Scientist: The surface this antibody Fv covers is mostly beta strand, with nearby loops and a bit of helix, on a chromo domain-containing protein from Gemmatimonadota.

The target is: MKDATLGGYIREHERPPAFEGRDGDSYTVEIITELSDEGTWCAYLFFLRWEGDEPIGHVESEYLVEAATEAAVRAEVGKLTLHEVRRVLDGLVSG

The starting design is: VH: EVQLVESGGGLIQPGGSLRLSCVVSGFTLSNYSMSWIRQAPGKGLEWVSVIFPIGVRAYADSVKGRFTISRDSSQNTLYLQMNSLRAEDTAVYYCARRRQYKQAWGQGTLVTVSS VL: DIQMTQSPSPLSASVGDRVTITCQASQDRRKKVNWYQQKPGKAPKLLIHDARKLQAGVPSRFSGSGSGTDFTFTISSLQPEDIATYYCQQNRGFTMTFGGGTKVEIK

Predicted starting complex, target first:
Amino acid sequence: MKDATLGGYIREHERPPAFEGRDGDSYTVEIITELSDEGTWCAYLFFLRWEGDEPIGHVESEYLVEAATEAAVRAEVGKLTLHEVRRVLDGLVSG
Amino acid sequence: EVQLVESGGGLIQPGGSLRLSCVVSGFTLSNYSMSWIRQAPGKGLEWVSVIFPIGVRAYADSVKGRFTISRDSSQNTLYLQMNSLRAEDTAVYYCARRRQYKQAWGQGTLVTVSS
Amino acid sequence: DIQMTQSPSPLSASVGDRVTITCQASQDRRKKVNWYQQKPGKAPKLLIHDARKLQAGVPSRFSGSGSGTDFTFTISSLQPEDIATYYCQQNRGFTMTFGGGTKVEIK
Repeated sequence: MKDATLGGYIREHERPPAFEGRDGDSYTVEIITELSDEGTWCAYLFFLRWEGDEPIGHVESEYLVEAATEAAVRAEVGKLTLHEVRRVLDGLVSG
Repeated sequence: EVQLVESGGGLIQPGGSLRLSCVVSGFTLSNYSMSWIRQAPGKGLEWVSVIFPIGVRAYADSVKGRFTISRDSSQNTLYLQMNSLRAEDTAVYYCARRRQYKQAWGQGTLVTVSS
Repeated sequence: DIQMTQSPSPLSASVGDRVTITCQASQDRRKKVNWYQQKPGKAPKLLIHDARKLQAGVPSRFSGSGSGTDFTFTISSLQPEDIATYYCQQNRGFTMTFGGGTKVEIK
């Protein structure tokens, strides 16, 4: 699947995609949604860092999307391509 | 308004058990990384445990095998089950919403382990 | 285990002084170091995350810098309300290892 989206990958494979970060570690990604203090929904990416089968750490993005409903923010973040998701991860592991 | 309220602290003998509770309001507990951090009287801060939104848990080496973090989303409550308590576990225990973009802490609950 | 060594402790300064606190990590933390303020009887408050990024509502007199193993926290002009203990905290991986703290007092 060229230019697959995060949402499309999860629907097709029923599991999160995995990435190799620029730090050389393996990561899996989840979309996390939450209700903001201002009453709108926000979404961000949560990356779990793995060593073999063992989770050993994490990185989290800033809020990427805001909308009126949880479904809307999840869908909007799900439109990110896997390339865009990797770019977010690389920024988090470098900073 | 975001609030985190710890309870369940008290005086306990070494080898005993306690369960701490942290009732949260103003946010959905399971959407955030949640941590327990403790502070012995007159001492610095020591991280104890974390539970992530996806349910993965981690513990400080000093409490591994004795403490268990858990949550009940229906009651918006975070728990710390503390077994085989030792004198060095004496501290004020804070629960915290760990997410650095929206961090929040409770007021703490005191656990004293003394014979 | 990651160790975070903080200095000085304690620190006395006058109102208006520039205050500098340093923190050294035992291993590379990249920029994953946070700074907290704690006043007596209160929970800690996060001021700076990822070495230099100020939390919302934190006065601009607070700043942070550093990468790798050496990190610096600065108050450009100490105010009376800044009397507190300050902690560095590494945030690389699962743990939140804290430094020993720096109690800042007014002369």

How do they fit together?

Colleague: Numbering runs sequentially along each chain, and residues without a VH or VL label are the target's. VH CDR-H2 covers a hydrophobic patch of I32, F46 and L48, while CDR-H3 faces acidic D37, E60 and E62. VL CDR-L3 lies along P55 to G57, and CDR-L1 reaches the target's C-terminus. All the structures and outcomes here are computed predictions about the interface, not measurements.

Scientist: Would VH Y32T in CDR-H1, with VH P53M in CDR-H2, make the binder better?

Colleague: Probably not; predicted binding looks unchanged. Threonine gives up the tyrosine's hydrogen bond and packing with E34, and VH N31 loses its backbone bond to Y44. Methionine covers I32 and F46 much as proline does. Either those losses matter little or methionine offsets them. The starting design remains the incumbent, our best so far.

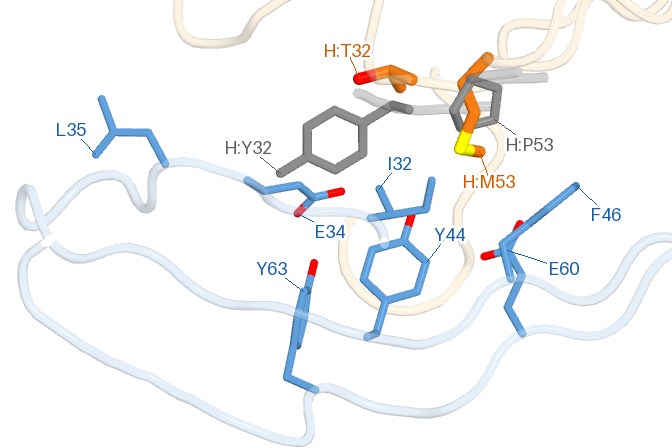
VH Y32T and VH P53M near target I32, E34 and F46, with old side chains gray, new ones orange and target residues blue. Dashes in these pictures mark polar contacts in a single prediction; some don't hold up in repeat predictions, and the text doesn't count them.

Scientist: Is the mutant with VH F52Y in CDR-H2 and VL F94I in CDR-L3 a stronger binder or a weaker one?

Colleague: Stronger, by prediction, so it becomes the incumbent. Tyrosine keeps the ring against F46 and H58, adds L48 and hydrogen-bonds to H58. Isoleucine lets go of G57 but stays against P55 and I56, forming a backbone-to-backbone bond with I56. Either mutation could account for the gain.

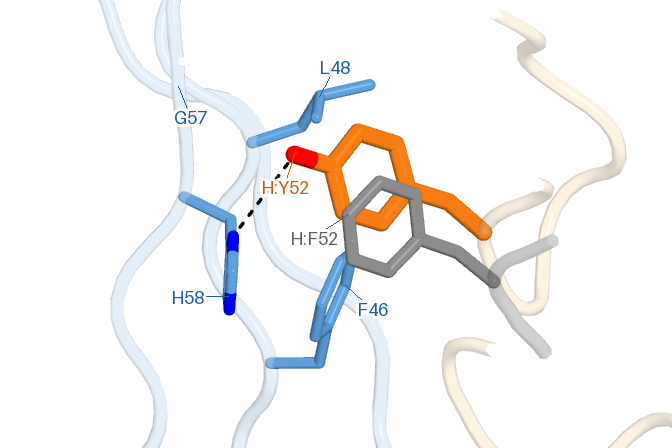
VH F52Y beside target F46, L48, G57 and H58.

Scientist: Gain, loss or no change from VH R99M in CDR-H3?

Colleague: A large predicted loss. Arginine lies against Y44 and Y63, forms a salt bridge with E60, and hydrogen-bonds to Y63 and the S61 backbone. Methionine is long but cannot supply that polar network. The mutant has no reliable binding pose, so its contacts are unknown.

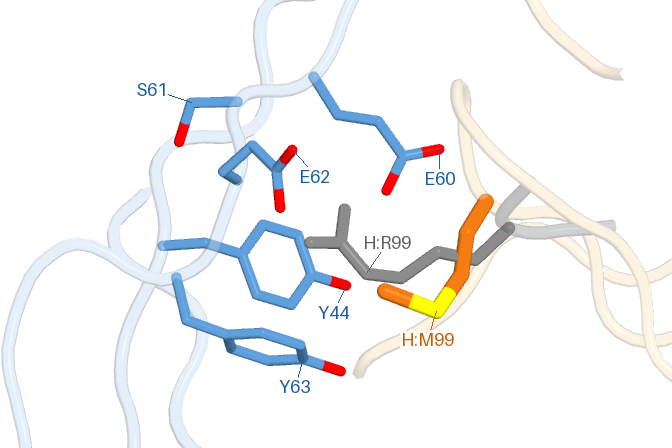
VH R99M laid onto the earlier design's pose, near target Y44, E60, S61 and Y63.

Scientist: How would you label VH R99K with VH Y101E, both in CDR-H3?

Colleague: As a loss in predicted binding. Lysine keeps most of arginine's contacts but misses the hydrogen bond to Y63. The tyrosine rests against S61 and E62, whereas glutamate only grazes E62 and Y63 and brings negative charge to an acidic area. Both mutations may contribute.

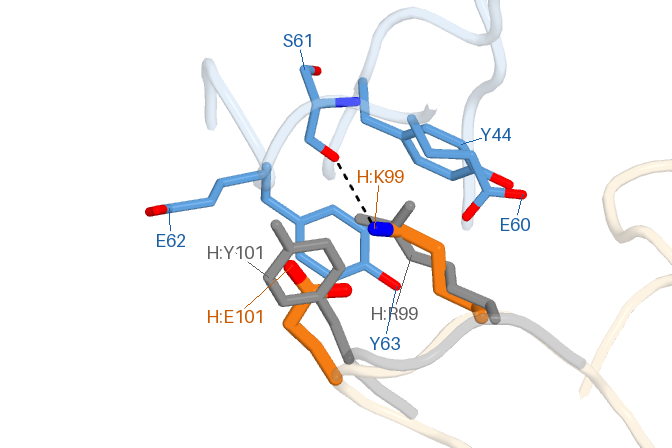
VH R99K and VH Y101E near target E60, S61, E62 and Y63.

Scientist: Would VH K102L, further along that loop, help?

Colleague: Probably not; the prediction is far worse, with no dependable pose. In the incumbent, lysine pairs with E34 and leans on Y63. Leucine could offer packing but no charge, which suggests that the ion pair matters.

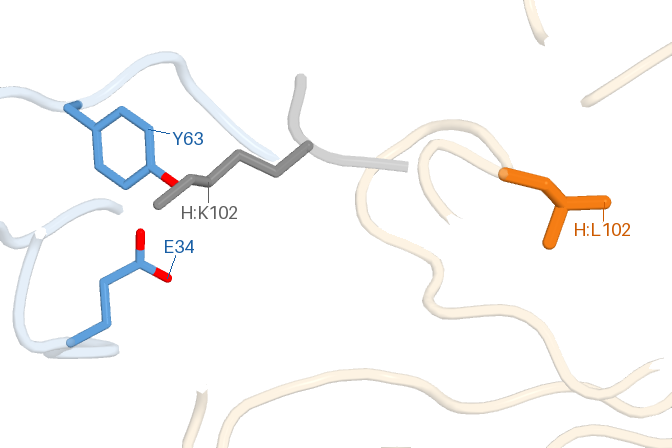
VH K102L laid onto the earlier design's pose, near target E34 and Y63.

Scientist: Stronger or weaker with VH R57I in CDR-H2?

Colleague: Predicted to be stronger, and it is carried forward. Neither arginine nor isoleucine makes lasting contact with the target, so the contacts don't explain this gain.

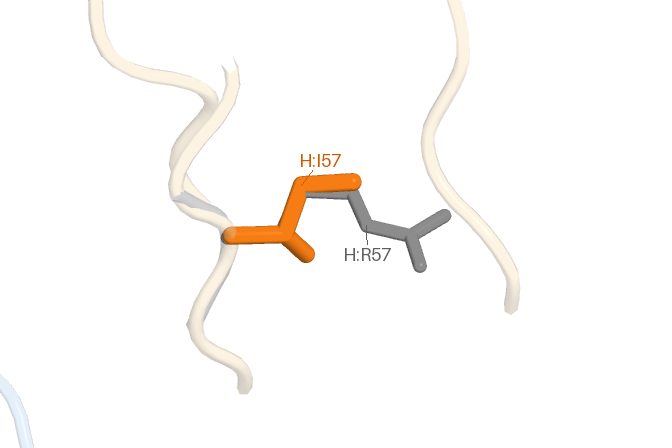
VH R57I, with no target residue close enough to be drawn.

Scientist: Does VL R92N in CDR-L3 bring a gain, a loss or no change?

Colleague: A large computed loss, and the mutant's pose is uncertain. The arginine hydrogen-bonds to R49 through its backbone, while its positive charge sits near R49's own. Removing that repulsion sounds helpful, but perhaps asparagine is too small to support the loop here.

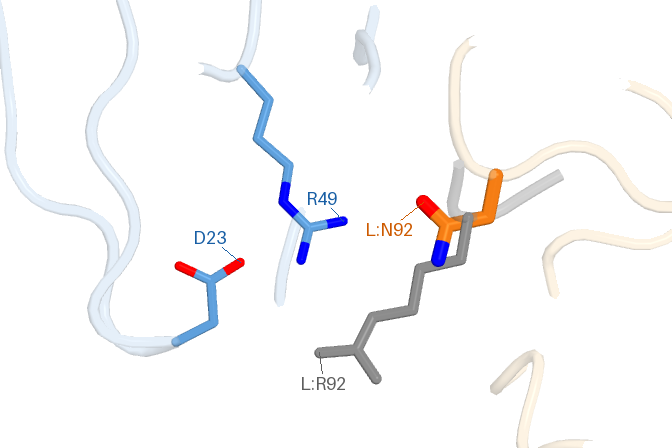
VL R92N near target D23 and R49.

Scientist: And your label for its neighbor, VL G93P?

Colleague: Another large predicted loss, again without a trustworthy pose. Glycine only brushes I56 and G57, so there is little direct contact to lose. Proline restricts the backbone and lacks an amide hydrogen, which may disrupt how CDR-L3 meets the target's strand.

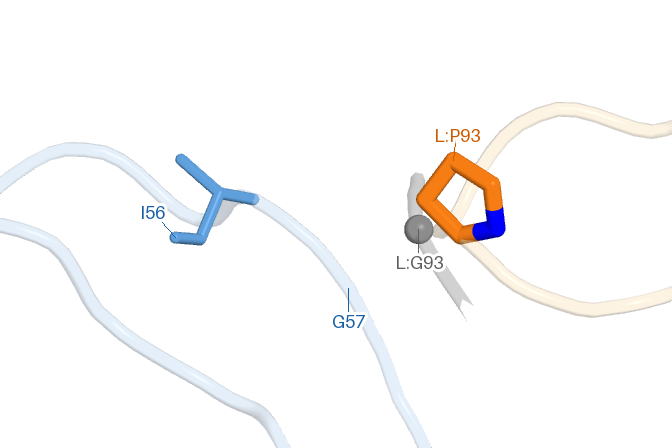
VL G93P near target I56 and G57.

Scientist: Would VH Y101K in CDR-H3 improve the binder?

Colleague: Probably not; it is modelled as far worse. Lysine trades the ring's packing against S61 and E62 for a salt bridge with E62, and VH R99 gains one with E34. However, VH R99 loses packing with E60, VH K102 leaves Y63, and VH N31 loses its bond to Y44. I infer that the ring helps seat the loop in a way extra ion pairs cannot replace.

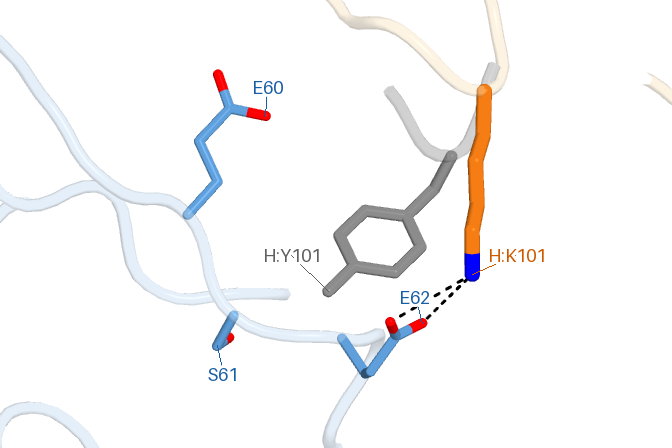
VH Y101K near target E60, S61 and E62.

Scientist: Which describes VL G93E in CDR-L3, stronger or weaker?

Colleague: Stronger in the prediction, making it the incumbent. Like glycine, glutamate skims I56 and G57, and it also comes near R49. VH Y52 picks up G57, while VH V56 loses L48 and VL I94 loses P55. Negative charge may suit R49, but no salt bridge appears, so that is tentative.

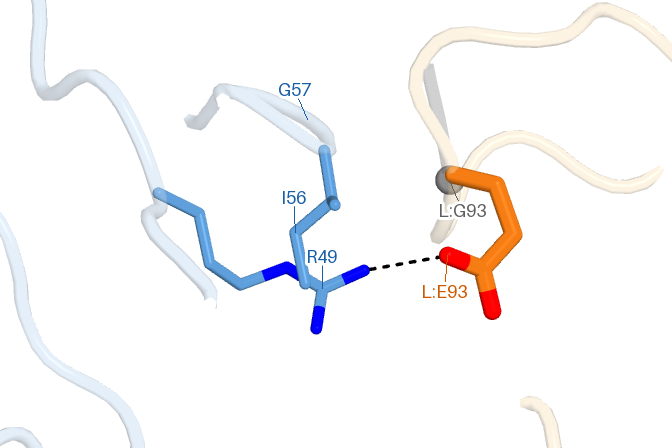
VL G93E near target R49, I56 and G57.

Scientist: Gain, loss or no change from VH R99K by itself?

Colleague: A large predicted loss. Lysine keeps Y44 and the E60 salt bridge and touches Y63, but drops the hydrogen bond to the S61 backbone. Contacts shift elsewhere too, with VH N31 losing Y44 and VH Y52 losing G57. Charge alone seems insufficient; arginine's broad guanidinium group can probably serve several partners at once.

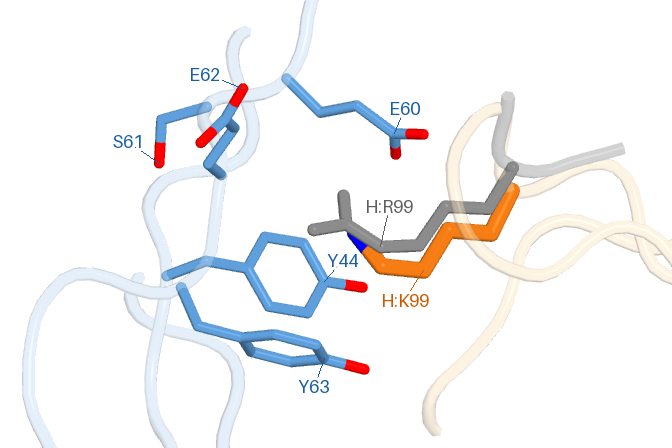
VH R99K near target Y44, E60, S61 and Y63.

Scientist: What label goes on VH Y32N in CDR-H1 with VH R99V in CDR-H3?

Colleague: Loss, as computed. Asparagine swaps the tyrosine's packing against E34 for a hydrogen bond. Valine hardly reaches Y44 and E60, and has neither the salt bridge nor the S61 bond. Losing arginine is the likelier cause, though the contacts don't explain why this pair suffers less than lysine alone.

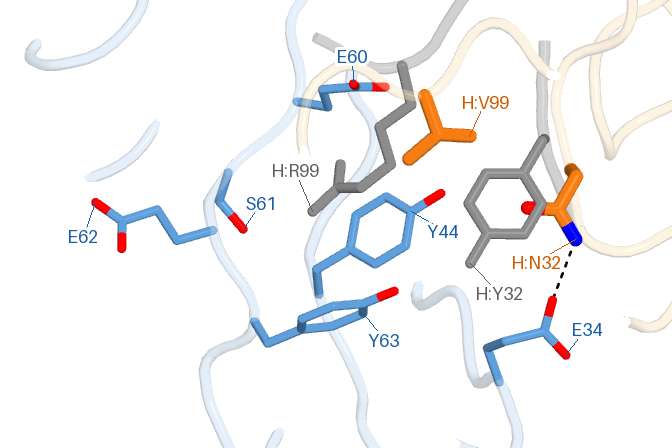
VH Y32N and VH R99V near target E34, Y44, E60 and S61.

Scientist: Would VH Y52F in CDR-H2 plus VH Q103E in CDR-H3 be an improvement?

Colleague: Probably not; predicted binding looks worse. Phenylalanine still covers F46, L48 and H58, but loses G57 and the hydrogen bond to H58. Neither glutamine nor glutamate holds a contact at VH 103. This fits a useful tyrosine hydroxyl, although the added negative charge could also be responsible.

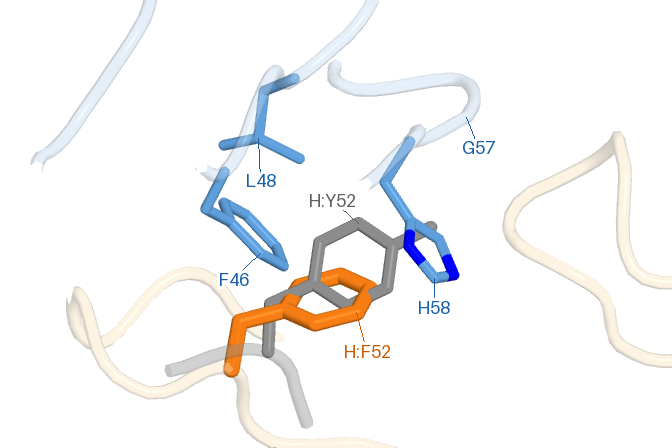
VH Y52F beside target F46, L48, G57 and H58.

Scientist: Is the VL K32Y mutant, in CDR-L1, stronger or weaker?

Colleague: It is expected to bind more strongly and takes over as incumbent. Lysine hydrogen-bonds to the L92 backbone, whereas tyrosine settles against hydrophobic V59. VL K31 now bonds to that backbone, VL R30 gains salt bridges with D23 and D25, and VL R92 no longer crowds the charge of R49. The benefit may come from both the ring and its rearranged neighbors.

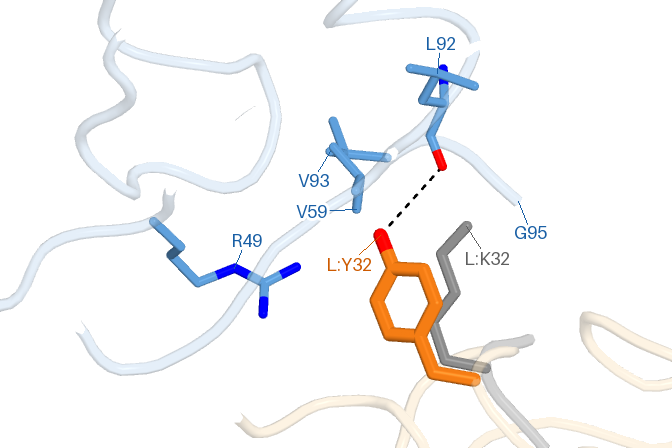
VL K32Y near target R49, V59 and L92.

Scientist: Gain, loss or no change from VL R92Y with VL I94L, both in CDR-L3?

Colleague: A predicted gain, and both are kept. Tyrosine retains the backbone bond to R49, lies against R49 and V59, and adds a backbone-to-backbone bond with H58. Leucine keeps the backbone bond with I56 and spreads from that residue to cover P55 through H58.

The pose also shifts. VH V2 reaches D37, VH Y32 bonds to the L35 backbone, and VH N31 trades its bonds with T33 and Y44 for packing against E34, while VH Y52 loses L48. Closer pairing with the strand is a plausible explanation, but neither mutation can take the credit alone.

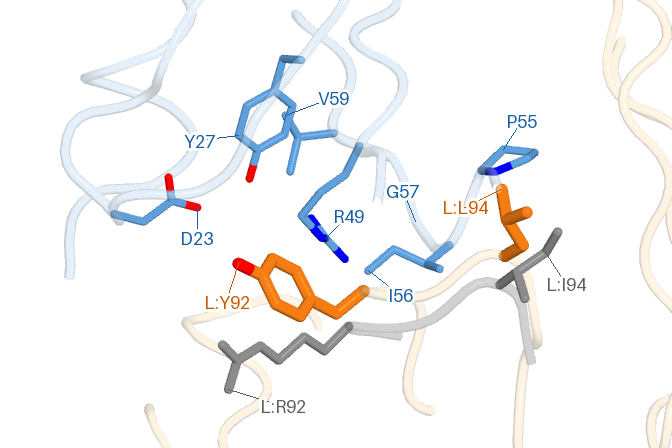
VL R92Y and VL I94L near target R49, P55, I56, G57 and V59.

Scientist: Would you call VH R98L in CDR-H3 a gain, a loss or neutral?

Colleague: Neutral by prediction, so the incumbent stays. Arginine has a salt bridge with E60, while leucine has no stable contact, and VH R99 and VH K102 lose interactions with Y63. The bridge may be dispensable because VH R99 also pairs with E60.

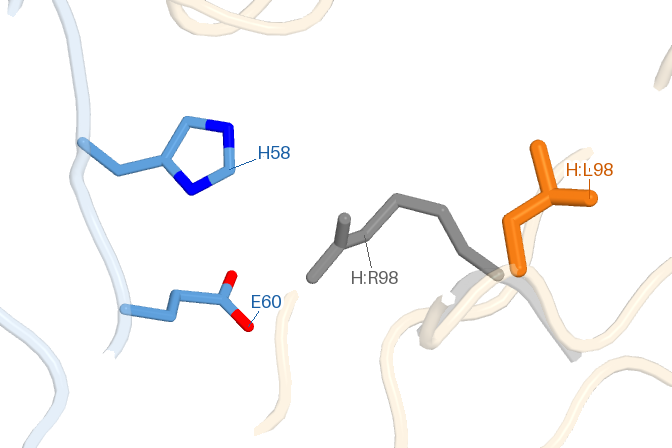
VH R98L near target H58 and E60.

Scientist: Would VL E93F in CDR-L3 make a better binder?

Colleague: Probably not; it is predicted to be worse. Glutamate's backbone hydrogen-bonds to H58, whereas phenylalanine loses that bond and merely skirts R49 and I56 to H58. VH V56 gains L48, but VH K102 loses Y63. The ring seems to find no pocket to repay its bulk.

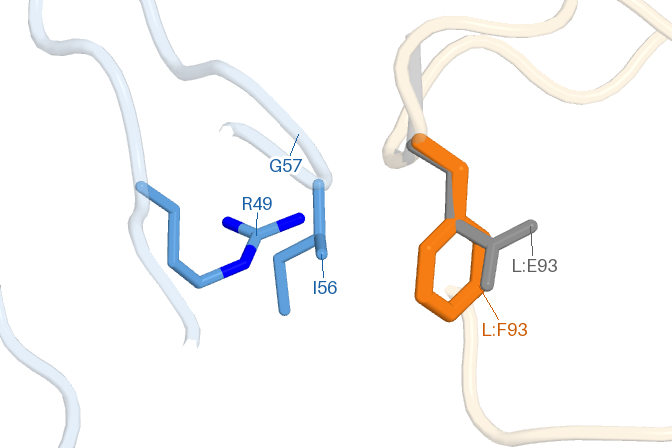
VL E93F near target R49, I56 and G57.

Scientist: Which design comes out best overall?

Colleague: The one carrying VH F52Y and R57I with VL K32Y, R92Y, G93E and I94L. Its predicted binding is far better than the start's, and its interface is modelled with confidence.

Its sequence is: VH: EVQLVESGGGLIQPGGSLRLSCVVSGFTLSNYSMSWIRQAPGKGLEWVSVIYPIGVIAYADSVKGRFTISRDSSQNTLYLQMNSLRAEDTAVYYCARRRQYKQAWGQGTLVTVSS VL: DIQMTQSPSPLSASVGDRVTITCQASQDRRKYVNWYQQKPGKAPKLLIHDARKLQAGVPSRFSGSGSGTDFTFTISSLQPEDIATYYCQQNYELTMTFGGGTKVEIK

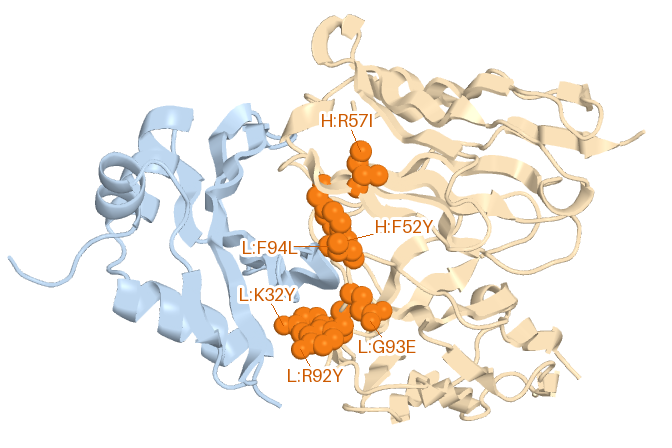
The whole final complex, with the target pale blue, the binder pale orange and side chains that differ from the start as orange spheres.

Scientist: So what does this target want from a binder?

Colleague: On the acidic side, the predictions favor arginine at VH 99, linking E34, E60, S61 and Y63, with tyrosine at VH 101 and lysine at VH 102. Over the hydrophobic patch, they favor nonpolar packing and a tyrosine at VH 52 that can also bond to H58. Isoleucine is preferred to arginine at VH 57, for unclear reasons.

In VL, they favor tyrosines at 32 and 92 against V59, glutamate at 93 and leucine at 94, with the CDR-L3 backbone pairing along I56 to H58. VH 98 looks more forgiving, as do VH 32 and 53 in the starting design.

The predictions argue against replacing VH R99, even with lysine, removing the charge at VH 102, or swapping the VH 101 ring for a charged side chain. Asparagine at VL 92 and proline or phenylalanine at VL 93 also fare poorly. Even on this acidic surface, a new salt bridge may not repay the packing it displaces.